Designing an antibody against a RidA family protein

This site poses two chemical problems at once. One part is loop, rich in aspartates and in backbone groups that give up water when covered. The other is helical, with greasy side chains scattered among polar ones. The target is a RidA family protein from Pseudomonadota, and the binder is an antibody Fv, a pair of heavy and light variable domains.

Target sequence: MTLQKKLHRSGPYADLFSQGVQVDNTLYLAGQVGMDDSGSIPDDLLSQMTLAYQNVASVLAEFGAGMDNIVDETWFVTDVNDCMAQVEALFTQRHMIYGKAPEVSQTLVQIGALVDPALKIEIKCIAVLG

Starting antibody: VH: EVKLHQSGAELVNPGASVKISCKAPGYKSTRLRLEWVKQRPGHGLEWIGEIQLKNGNANYNEKFKDKATFTADTSSNTAYMQLSSLTSDDSAVYYCAKDRFRYWGQGTTVTVSS VL: DIELTQSPSSMYASLGERVTITCKASQDIFTLLNWFQQKPGKSPKTLIYHVIQLMDGVPSRFSGSGSGQDYSLIISSLEFEDMGIYYCLQTQKKPLTFGGGTKLELK

Computed backbone of the complex, before any changes:
Amino acid sequence: MTLQKKLHRSGPYADLFSQGVQVDNTLYLAGQVGMDDSGSIPDDLLSQMTLAYQNVASVLAEFGAGMDNIVDETWFVTDVNDCMAQVEALFTQRHMIYGKAPEVSQTLVQIGALVDPALKIEIKCIAVLG
Amino acid sequence: EVKLHQSGAELVNPGASVKISCKAPGYKSTRLRLEWVKQRPGHGLEWIGEIQLKNGNANYNEKFKDKATFTADTSSNTAYMQLSSLTSDDSAVYYCAKDRFRYWGQGTTVTVSS
Amino acid sequence: DIELTQSPSSMYASLGERVTITCKASQDIFTLLNWFQQKPGKSPKTLIYHVIQLMDGVPSRFSGSGSGQDYSLIISSLEFEDMGIYYCLQTQKKPLTFGGGTKLELK
Repeated sequence: MTLQKKLHRSGPYADLFSQGVQVDNTLYLAGQVGMDDSGSIPDDLLSQMTLAYQNVASVLAEFGAGMDNIVDETWFVTDVNDCMAQVEALFTQRHMIYGKAPEVSQTLVQIGALVDPALKIEIKCIAVLG
Repeated sequence: EVKLHQSGAELVNPGASVKISCKAPGYKSTRLRLEWVKQRPGHGLEWIGEIQLKNGNANYNEKFKDKATFTADTSSNTAYMQLSSLTSDDSAVYYCAKDRFRYWGQGTTVTVSS
Repeated sequence: DIELTQSPSSMYASLGERVTITCKASQDIFTLLNWFQQKPGKSPKTLIYHVIQLMDGVPSRFSGSGSGQDYSLIISSLEFEDMGIYYCLQTQKKPLTFGGGTKLELK
């Protein structure tokens, strides 16, 4: 039996890895950062989180999916103390982004670095098609 | 960082060019982007584009790509906008802004004589 | 381009009154919406960024709400210094675009 994969590749790393991989009804998404399509990175964590979710939603749309298909997310942050100091604002914004109380499991961890020193957060998601 | 400082008001002839400066004193980030905005009575506010000071990379609103040219001087944290082939439609107040419009400059009034 | 429609275009309100200004986007802007105030002859001053984040020095009577396409600026108890024009701005998609403004005048 050969594993059947449906791939989506976009952006500057399309030749290196898939931004989304579907196996059966499960979507495995590459981590997304707070960078817009021009390469601009906002100074603040909340803006970066919001853009990261926008980038997640864009990849989901390529598979006919949306934010409500996400079942698991991981936040990789470069400064967990800074993140926790504003966690109420961040999670209020996240609730607004999902449009309801999110039905997802979550991990939030600090890491040593992201690929660009300006980046404060990367969001990794797994989604399931209905 | 508190203020953006823009160059003073300009009175210019039709067909000429003008260069406006926007300085962000004391700003240390290598990711500083400056936004440029045009404001005319009756025409609202229009985004002209943006420039990253470190590398000079610019993005232009398509409407302004043949009107405005952005440059930067990283050593002085200064961005420049040149407006070319001026007409009366270019008479406006021009603002710079930083940090995704969290902070605004004081504005530069450009008046193109009739 | 994303169109932002503000309502009302102008209004009169009394001191102490609760004021609500709305901004409707032509598509989902993913909470990437700022509010700024401009007084006559002055440069803009950002009050709120990303819907709910109050800029330093902005009084707590200012707040924001909304998601998707529908956003609001709220002044809980109007003060004399709040006169001016209020604008929304979306930063989700280039070209960045502005609402048409709401002129707020005191009775």

Every structure and effect described here comes from computer prediction, not measurement. Numbering runs sequentially along each chain and follows no antibody scheme. Antibody residues are marked heavy or light, and unmarked residues are the target's.

At the start, the heavy chain faces the acidic loop around Asp36, Asp43 and Asp44, while the light chain lies across the helices, from Leu46 to Ile97. Each new design is compared with the working design, the best one so far.

How does replacing heavy Arg33 with Lys stack up against the starting antibody? Prediction: it comes out ahead. The arginine in this CDR-H1 position only rests against Ser40. Lysine keeps that contact and adds a salt bridge to Asp36, while nearby heavy Arg31 gains a backbone hydrogen bond with Ile41. The charge is unchanged, so the benefit probably lies in its placement. Heavy Lys33 is carried forward.

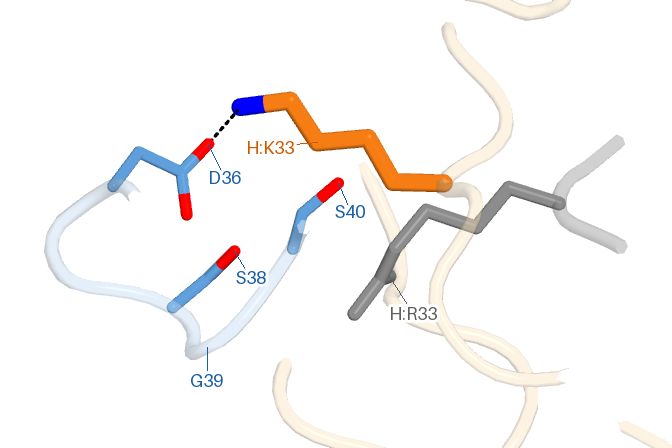
Heavy Arg33 to Lys near Asp36 and Ser40, with the old side chain gray, the new one orange and target residues blue. Dashes in these pictures mark polar contacts in a single prediction; the discussion ignores those that don't recur across predictions.

How would light Phe30 to Ser, together with light Val51 to Leu, change the interaction? Prediction: they would weaken it. The CDR-L1 phenylalanine lies against Tyr53, Gln54, Ala57, Met67 and Ile97, and little serine holds on to none of them. Leucine touches Met96 just as valine does. Losing the ring is the likelier cause, though the replacements are not separated. Neither is kept.

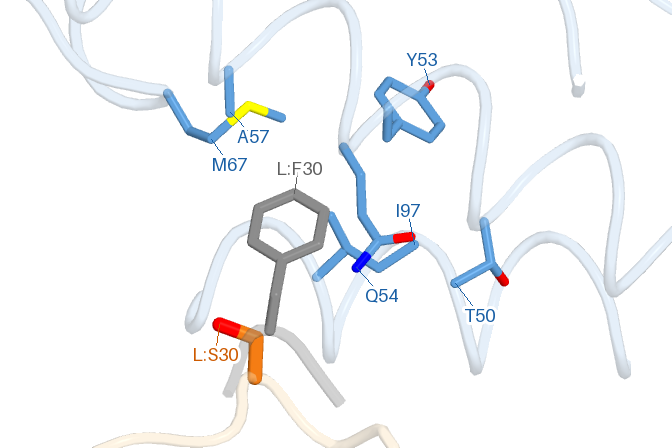
Light Phe30 to Ser, with target Tyr53, Gln54, Ala57, Met67 and Ile97.

Does light Leu32 to Trp compromise recognition of the target? Prediction: yes, severely. This CDR-L1 leucine sits against Thr50 and Gln54. With tryptophan, no reliable binding arrangement emerges, so there are no new contacts to inspect. The larger ring may fit poorly among its present neighbors. Leucine stays.

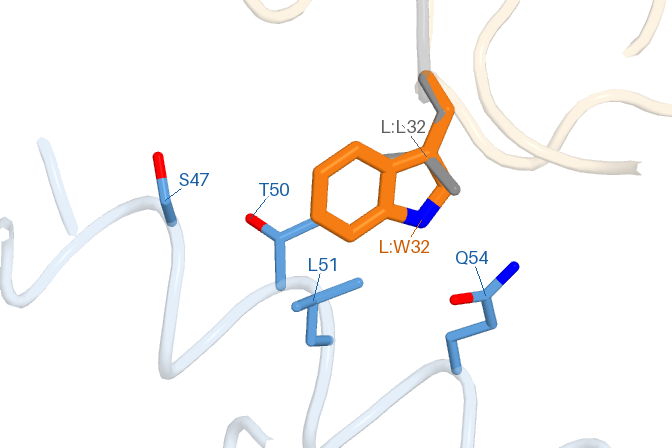
Light Leu32 to Trp, laid onto the earlier pose beside target Thr50, Leu51 and Gln54.

Does heavy Ser29 to Asn improve complementarity at the interface? Prediction: yes, binding improves. Serine in this CDR-H1 position only grazes Asp43. Asparagine reaches farther, and its amide hydrogen bonds to both Asp43 and the backbone of Ile41, a good match for a polar loop. Across the interface, light Tyr49 gains a hydrogen bond to Asp44. Heavy Asn29 joins the working design.

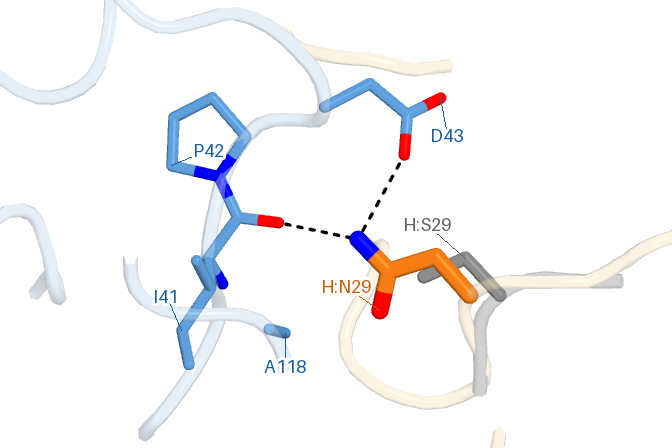
Heavy Ser29 to Asn, with target Ile41, Pro42, Asp43 and Ala118.

What does light Tyr49 to Asp do to affinity? Prediction: it reduces it. This framework tyrosine gives up its bond to Asp44 for a faint contact with Ser47, and heavy Arg100 loses its salt bridge to Asp36. Aspartate is shorter and brings negative charge toward an acidic surface, either of which could hurt. Tyrosine stays.

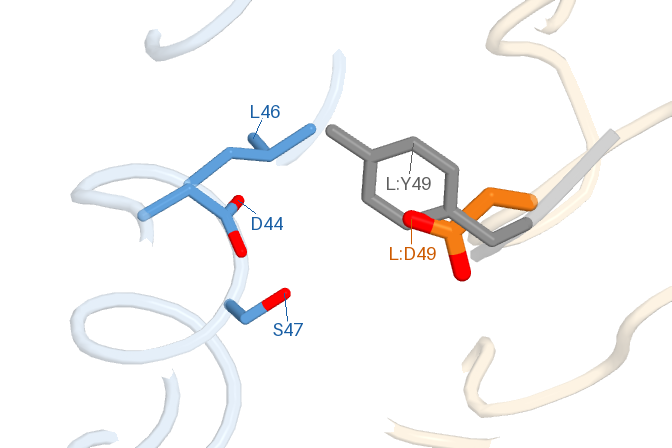
Light Tyr49 to Asp, with target Asp44, Leu46 and Ser47.

How does a design with heavy Arg102 to Tyr and light Ile52 to Leu compare on binding? Prediction: it falls behind the working design. The CDR-H3 arginine forms a salt bridge with Asp44, whereas tyrosine finds no lasting partner. In CDR-L2, leucine keeps isoleucine's contact with Met96 but loses Thr92. Either loss could matter, and both replacements are dropped.

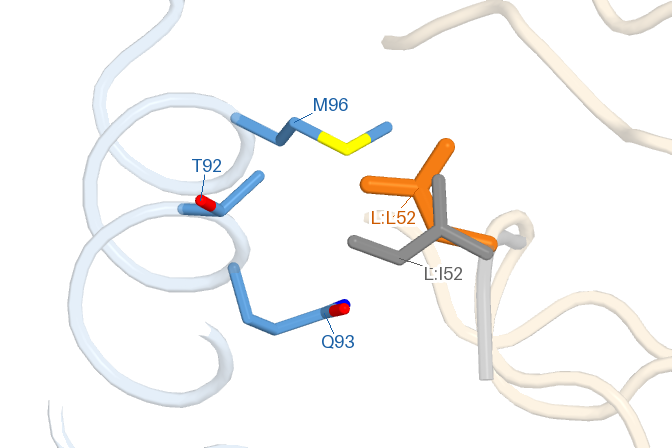
Light Ile52 to Leu, with target Thr92, Gln93 and Met96.

How would heavy Arg31 to Asp, heavy Leu32 to Ser and light Gln53 to Met change the interaction? Prediction: they would weaken it. Heavy Arg31 ties CDR-H1 to the loop through hydrogen bonds with Gly39, Ser40 and Ile41, plus a salt bridge to Asp116. Aspartate manages only a bond to Ser40. Serine loses leucine's packing against Pro42 and Asp43, while methionine touches Leu46 as glutamine does. The heavy chain's looser grip is the probable cause, and none of the three is kept.

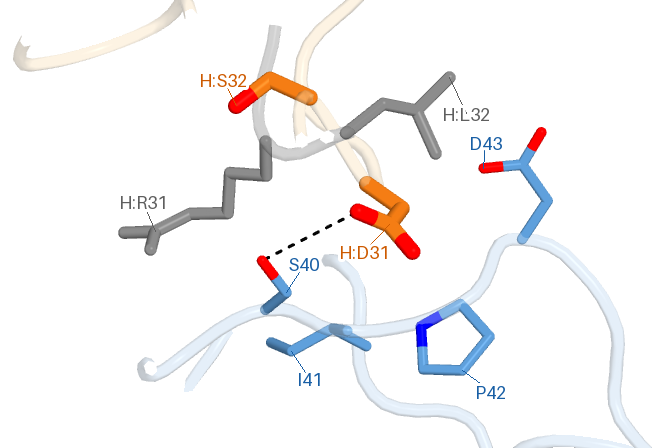
Heavy Arg31 to Asp and Leu32 to Ser beside target Ser40, Ile41, Pro42 and Asp43, with the old binder laid onto the new pose.

With heavy Asn29 now in place, does light Leu32 to Trp compromise recognition? Prediction: yes, and again severely. Leucine's fit against Thr50 and Gln54 gives way to a complex that cannot be modelled with confidence. The heavy-chain change does not rescue this replacement, so leucine remains.

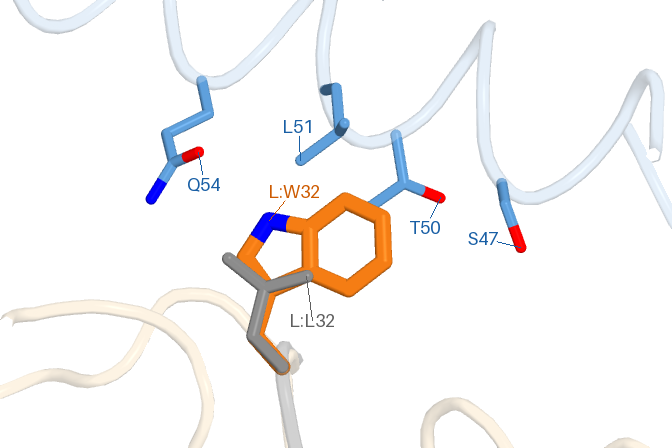
Light Leu32 to Trp, overlaid on the earlier pose near target Ser47, Thr50, Leu51 and Gln54.

Does heavy Arg100 to Lys make a better match for the target? Prediction: no, binding worsens. This CDR-H3 arginine pairs with Asp36 and lies against Pro42 and Leu51. Lysine has the same charge but only brushes Asp36, suggesting that arginine's reach and broad, flat tip matter in this arrangement. Arginine is retained.

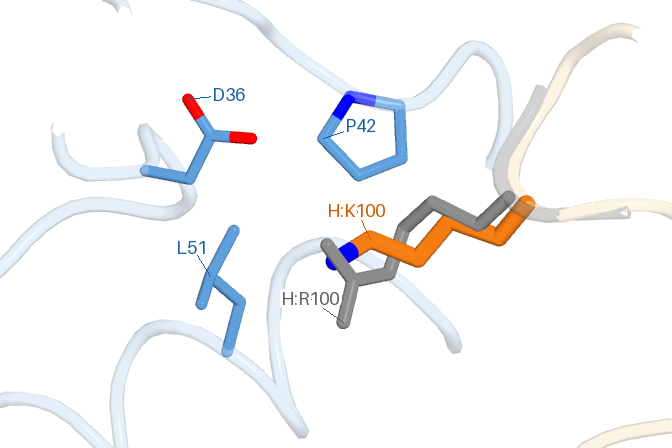
Heavy Arg100 to Lys, with target Asp36, Pro42 and Leu51.

What does heavy Arg102 to Ala do to affinity? Prediction: it lowers it. Alanine cannot replace the salt bridge to Asp44, and the hydrogen bonds from light Tyr49 to Asp44 and light His50 to Thr50 disappear too. The position appears to need a side chain that engages the target. Alanine is not kept.

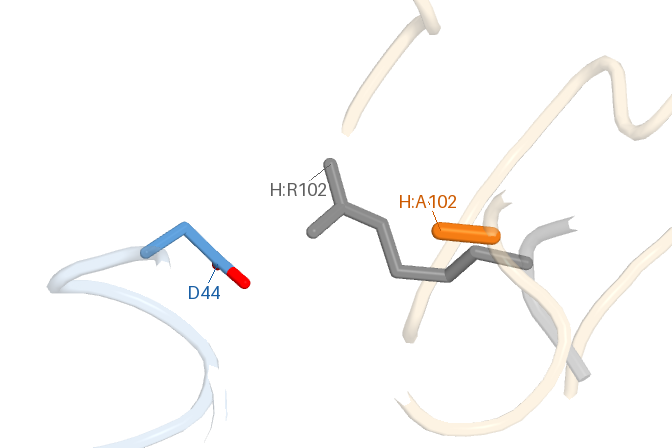
Heavy Arg102 to Ala beside target Asp44.

How does a design with light Phe30 to Trp, light Thr31 to Val and light Leu32 to Trp stack up on binding? Prediction: it comes out ahead. Light Trp30 covers Thr50, Gln54 and Ile97, leaving Tyr53, Ala57 and Met67. Valine keeps threonine's contact with Met96 but gives up Ile97 and a hydrogen bond to Gln93. Light Trp32 adds Leu51 to leucine's contacts and hydrogen bonds to Gln54. Elsewhere, light Gln53 gains a bond to the Ala89 backbone, while heavy Arg100 loses its salt bridge and heavy Leu32 its packing.

Light Trp32 fares badly alone, so its new neighbors may let CDR-L1 settle in a way that accommodates it. No single replacement can take the credit, and all three go forward.

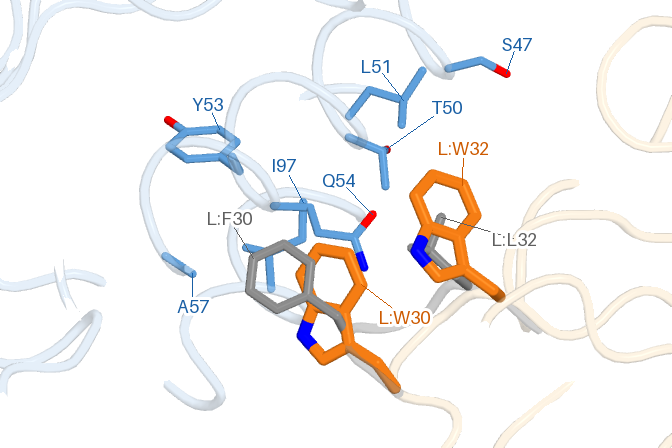
Light Phe30 to Trp and Leu32 to Trp, with target Thr50, Leu51, Tyr53, Gln54 and Ile97.

How would heavy Asn55 to Asp and heavy Arg102 to Gln change the interaction? Prediction: they would strengthen it. Glutamine trades the Asp44 salt bridge for hydrogen bonds to both Asp44 and Ser47, so a polar link may serve here without a charge. In CDR-H2, aspartate loses asparagine's faint touch on Ser38, but heavy Asn57 gains a bond to that residue's backbone. Either change could be responsible, and both are kept.

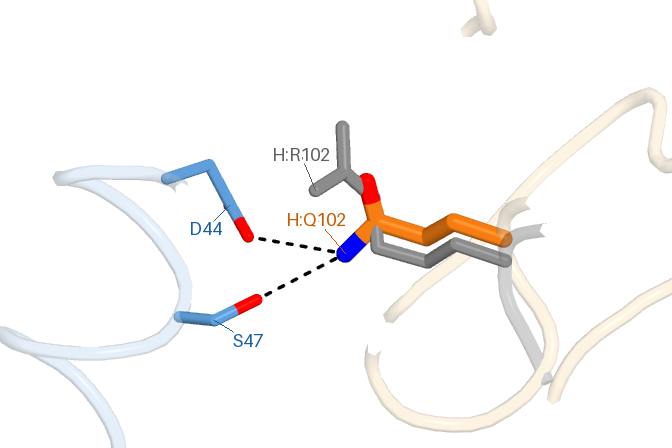
Heavy Arg102 to Gln, with target Asp44 and Ser47.

In this setting, does heavy Arg100 to Lys compromise recognition? Prediction: no, recognition is about the same. The arginine now only skims Leu51, and lysine makes no consistent contact. With the Asp36 salt bridge already gone, there is presumably little to lose. The working design keeps arginine.

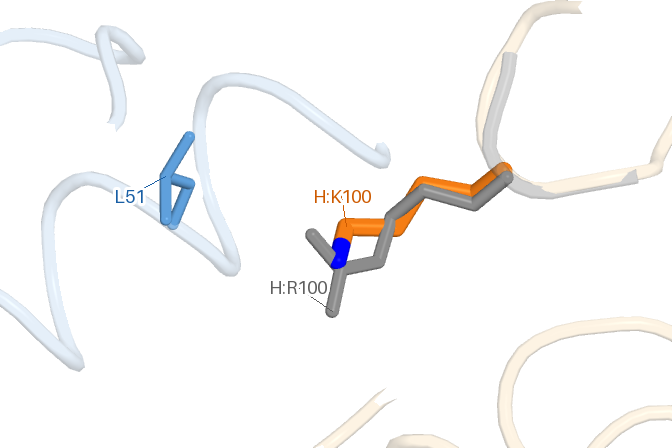
Heavy Arg100 to Lys beside target Leu51.

Do heavy Lys33 to Ser and light His50 to Phe improve complementarity? Prediction: no, binding is far worse. The lysine pairs with Asp36, and the CDR-L2 histidine sits against Leu46 and hydrogen bonds to Ser47. Serine has no charge and phenylalanine no polar ring atoms, so both chains probably lose an anchor. No dependable pose emerges to apportion blame, and neither is kept.

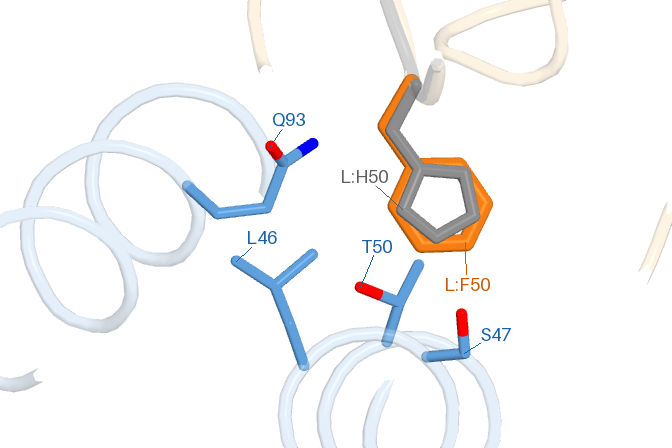
Light His50 to Phe, laid onto the earlier pose near target Leu46, Ser47, Thr50 and Gln93.

What does light Gln53 to Arg do to affinity? Prediction: it reduces it. This CDR-L2 glutamine touches Leu46 and now hydrogen bonds to Gln93 and the Ala89 backbone. Arginine rests against Leu46 and Ala89 but makes neither bond, suggesting that the compact amide better suits this uncharged patch. Glutamine stays.

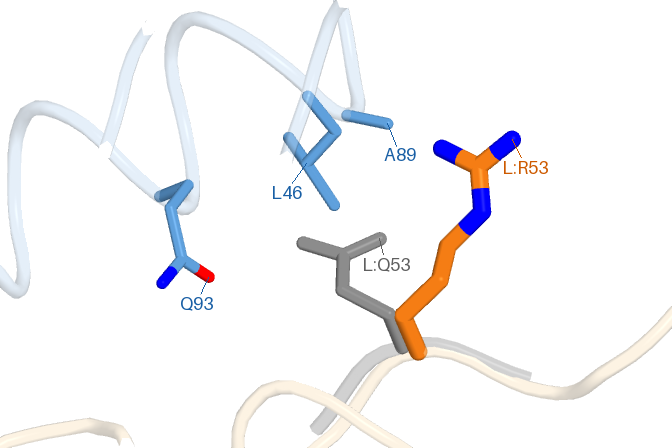
Light Gln53 to Arg, with target Leu46, Ala89 and Gln93.

The best design overall carries heavy Asn29, Lys33, Asp55 and Gln102 with light Trp30, Val31 and Trp32. It has a confidently modelled interface and is predicted to bind far better than the starting antibody.

Final antibody: VH: EVKLHQSGAELVNPGASVKISCKAPGYKNTRLKLEWVKQRPGHGLEWIGEIQLKDGNANYNEKFKDKATFTADTSSNTAYMQLSSLTSDDSAVYYCAKDRFQYWGQGTTVTVSS VL: DIELTQSPSSMYASLGERVTITCKASQDIWVWLNWFQQKPGKSPKTLIYHVIQLMDGVPSRFSGSGSGQDYSLIISSLEFEDMGIYYCLQTQKKPLTFGGGTKLELK

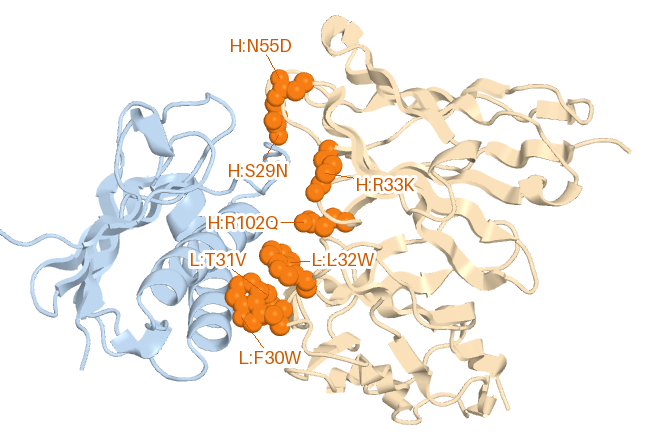
The final complex, with the target pale blue, the binder pale orange and side chains that differ from the start as orange spheres.

Along the acidic loop, the predictions favor well-placed positive and polar groups: heavy Lys33 for Asp36, heavy Arg31 for Asp116 and the loop backbone, and amides at heavy 29 and 102 for Ile41, Asp43, Asp44 and Ser47. Heavy Arg100 seems to matter only while it reaches Asp36.

On the helices, they favor large aromatics at light 30 and 32, introduced together with light Val31, and nonpolar contacts around Met96 from light 31, 51 and 52. Light His50 and Gln53 supply hydrogen bonds beside that packing. They disfavor aspartate at light 49, alanine at heavy 102, arginine at light 53 and a lone tryptophan at light 32. Combinations that shrink light 30 or put aspartate at heavy 31 also fall behind.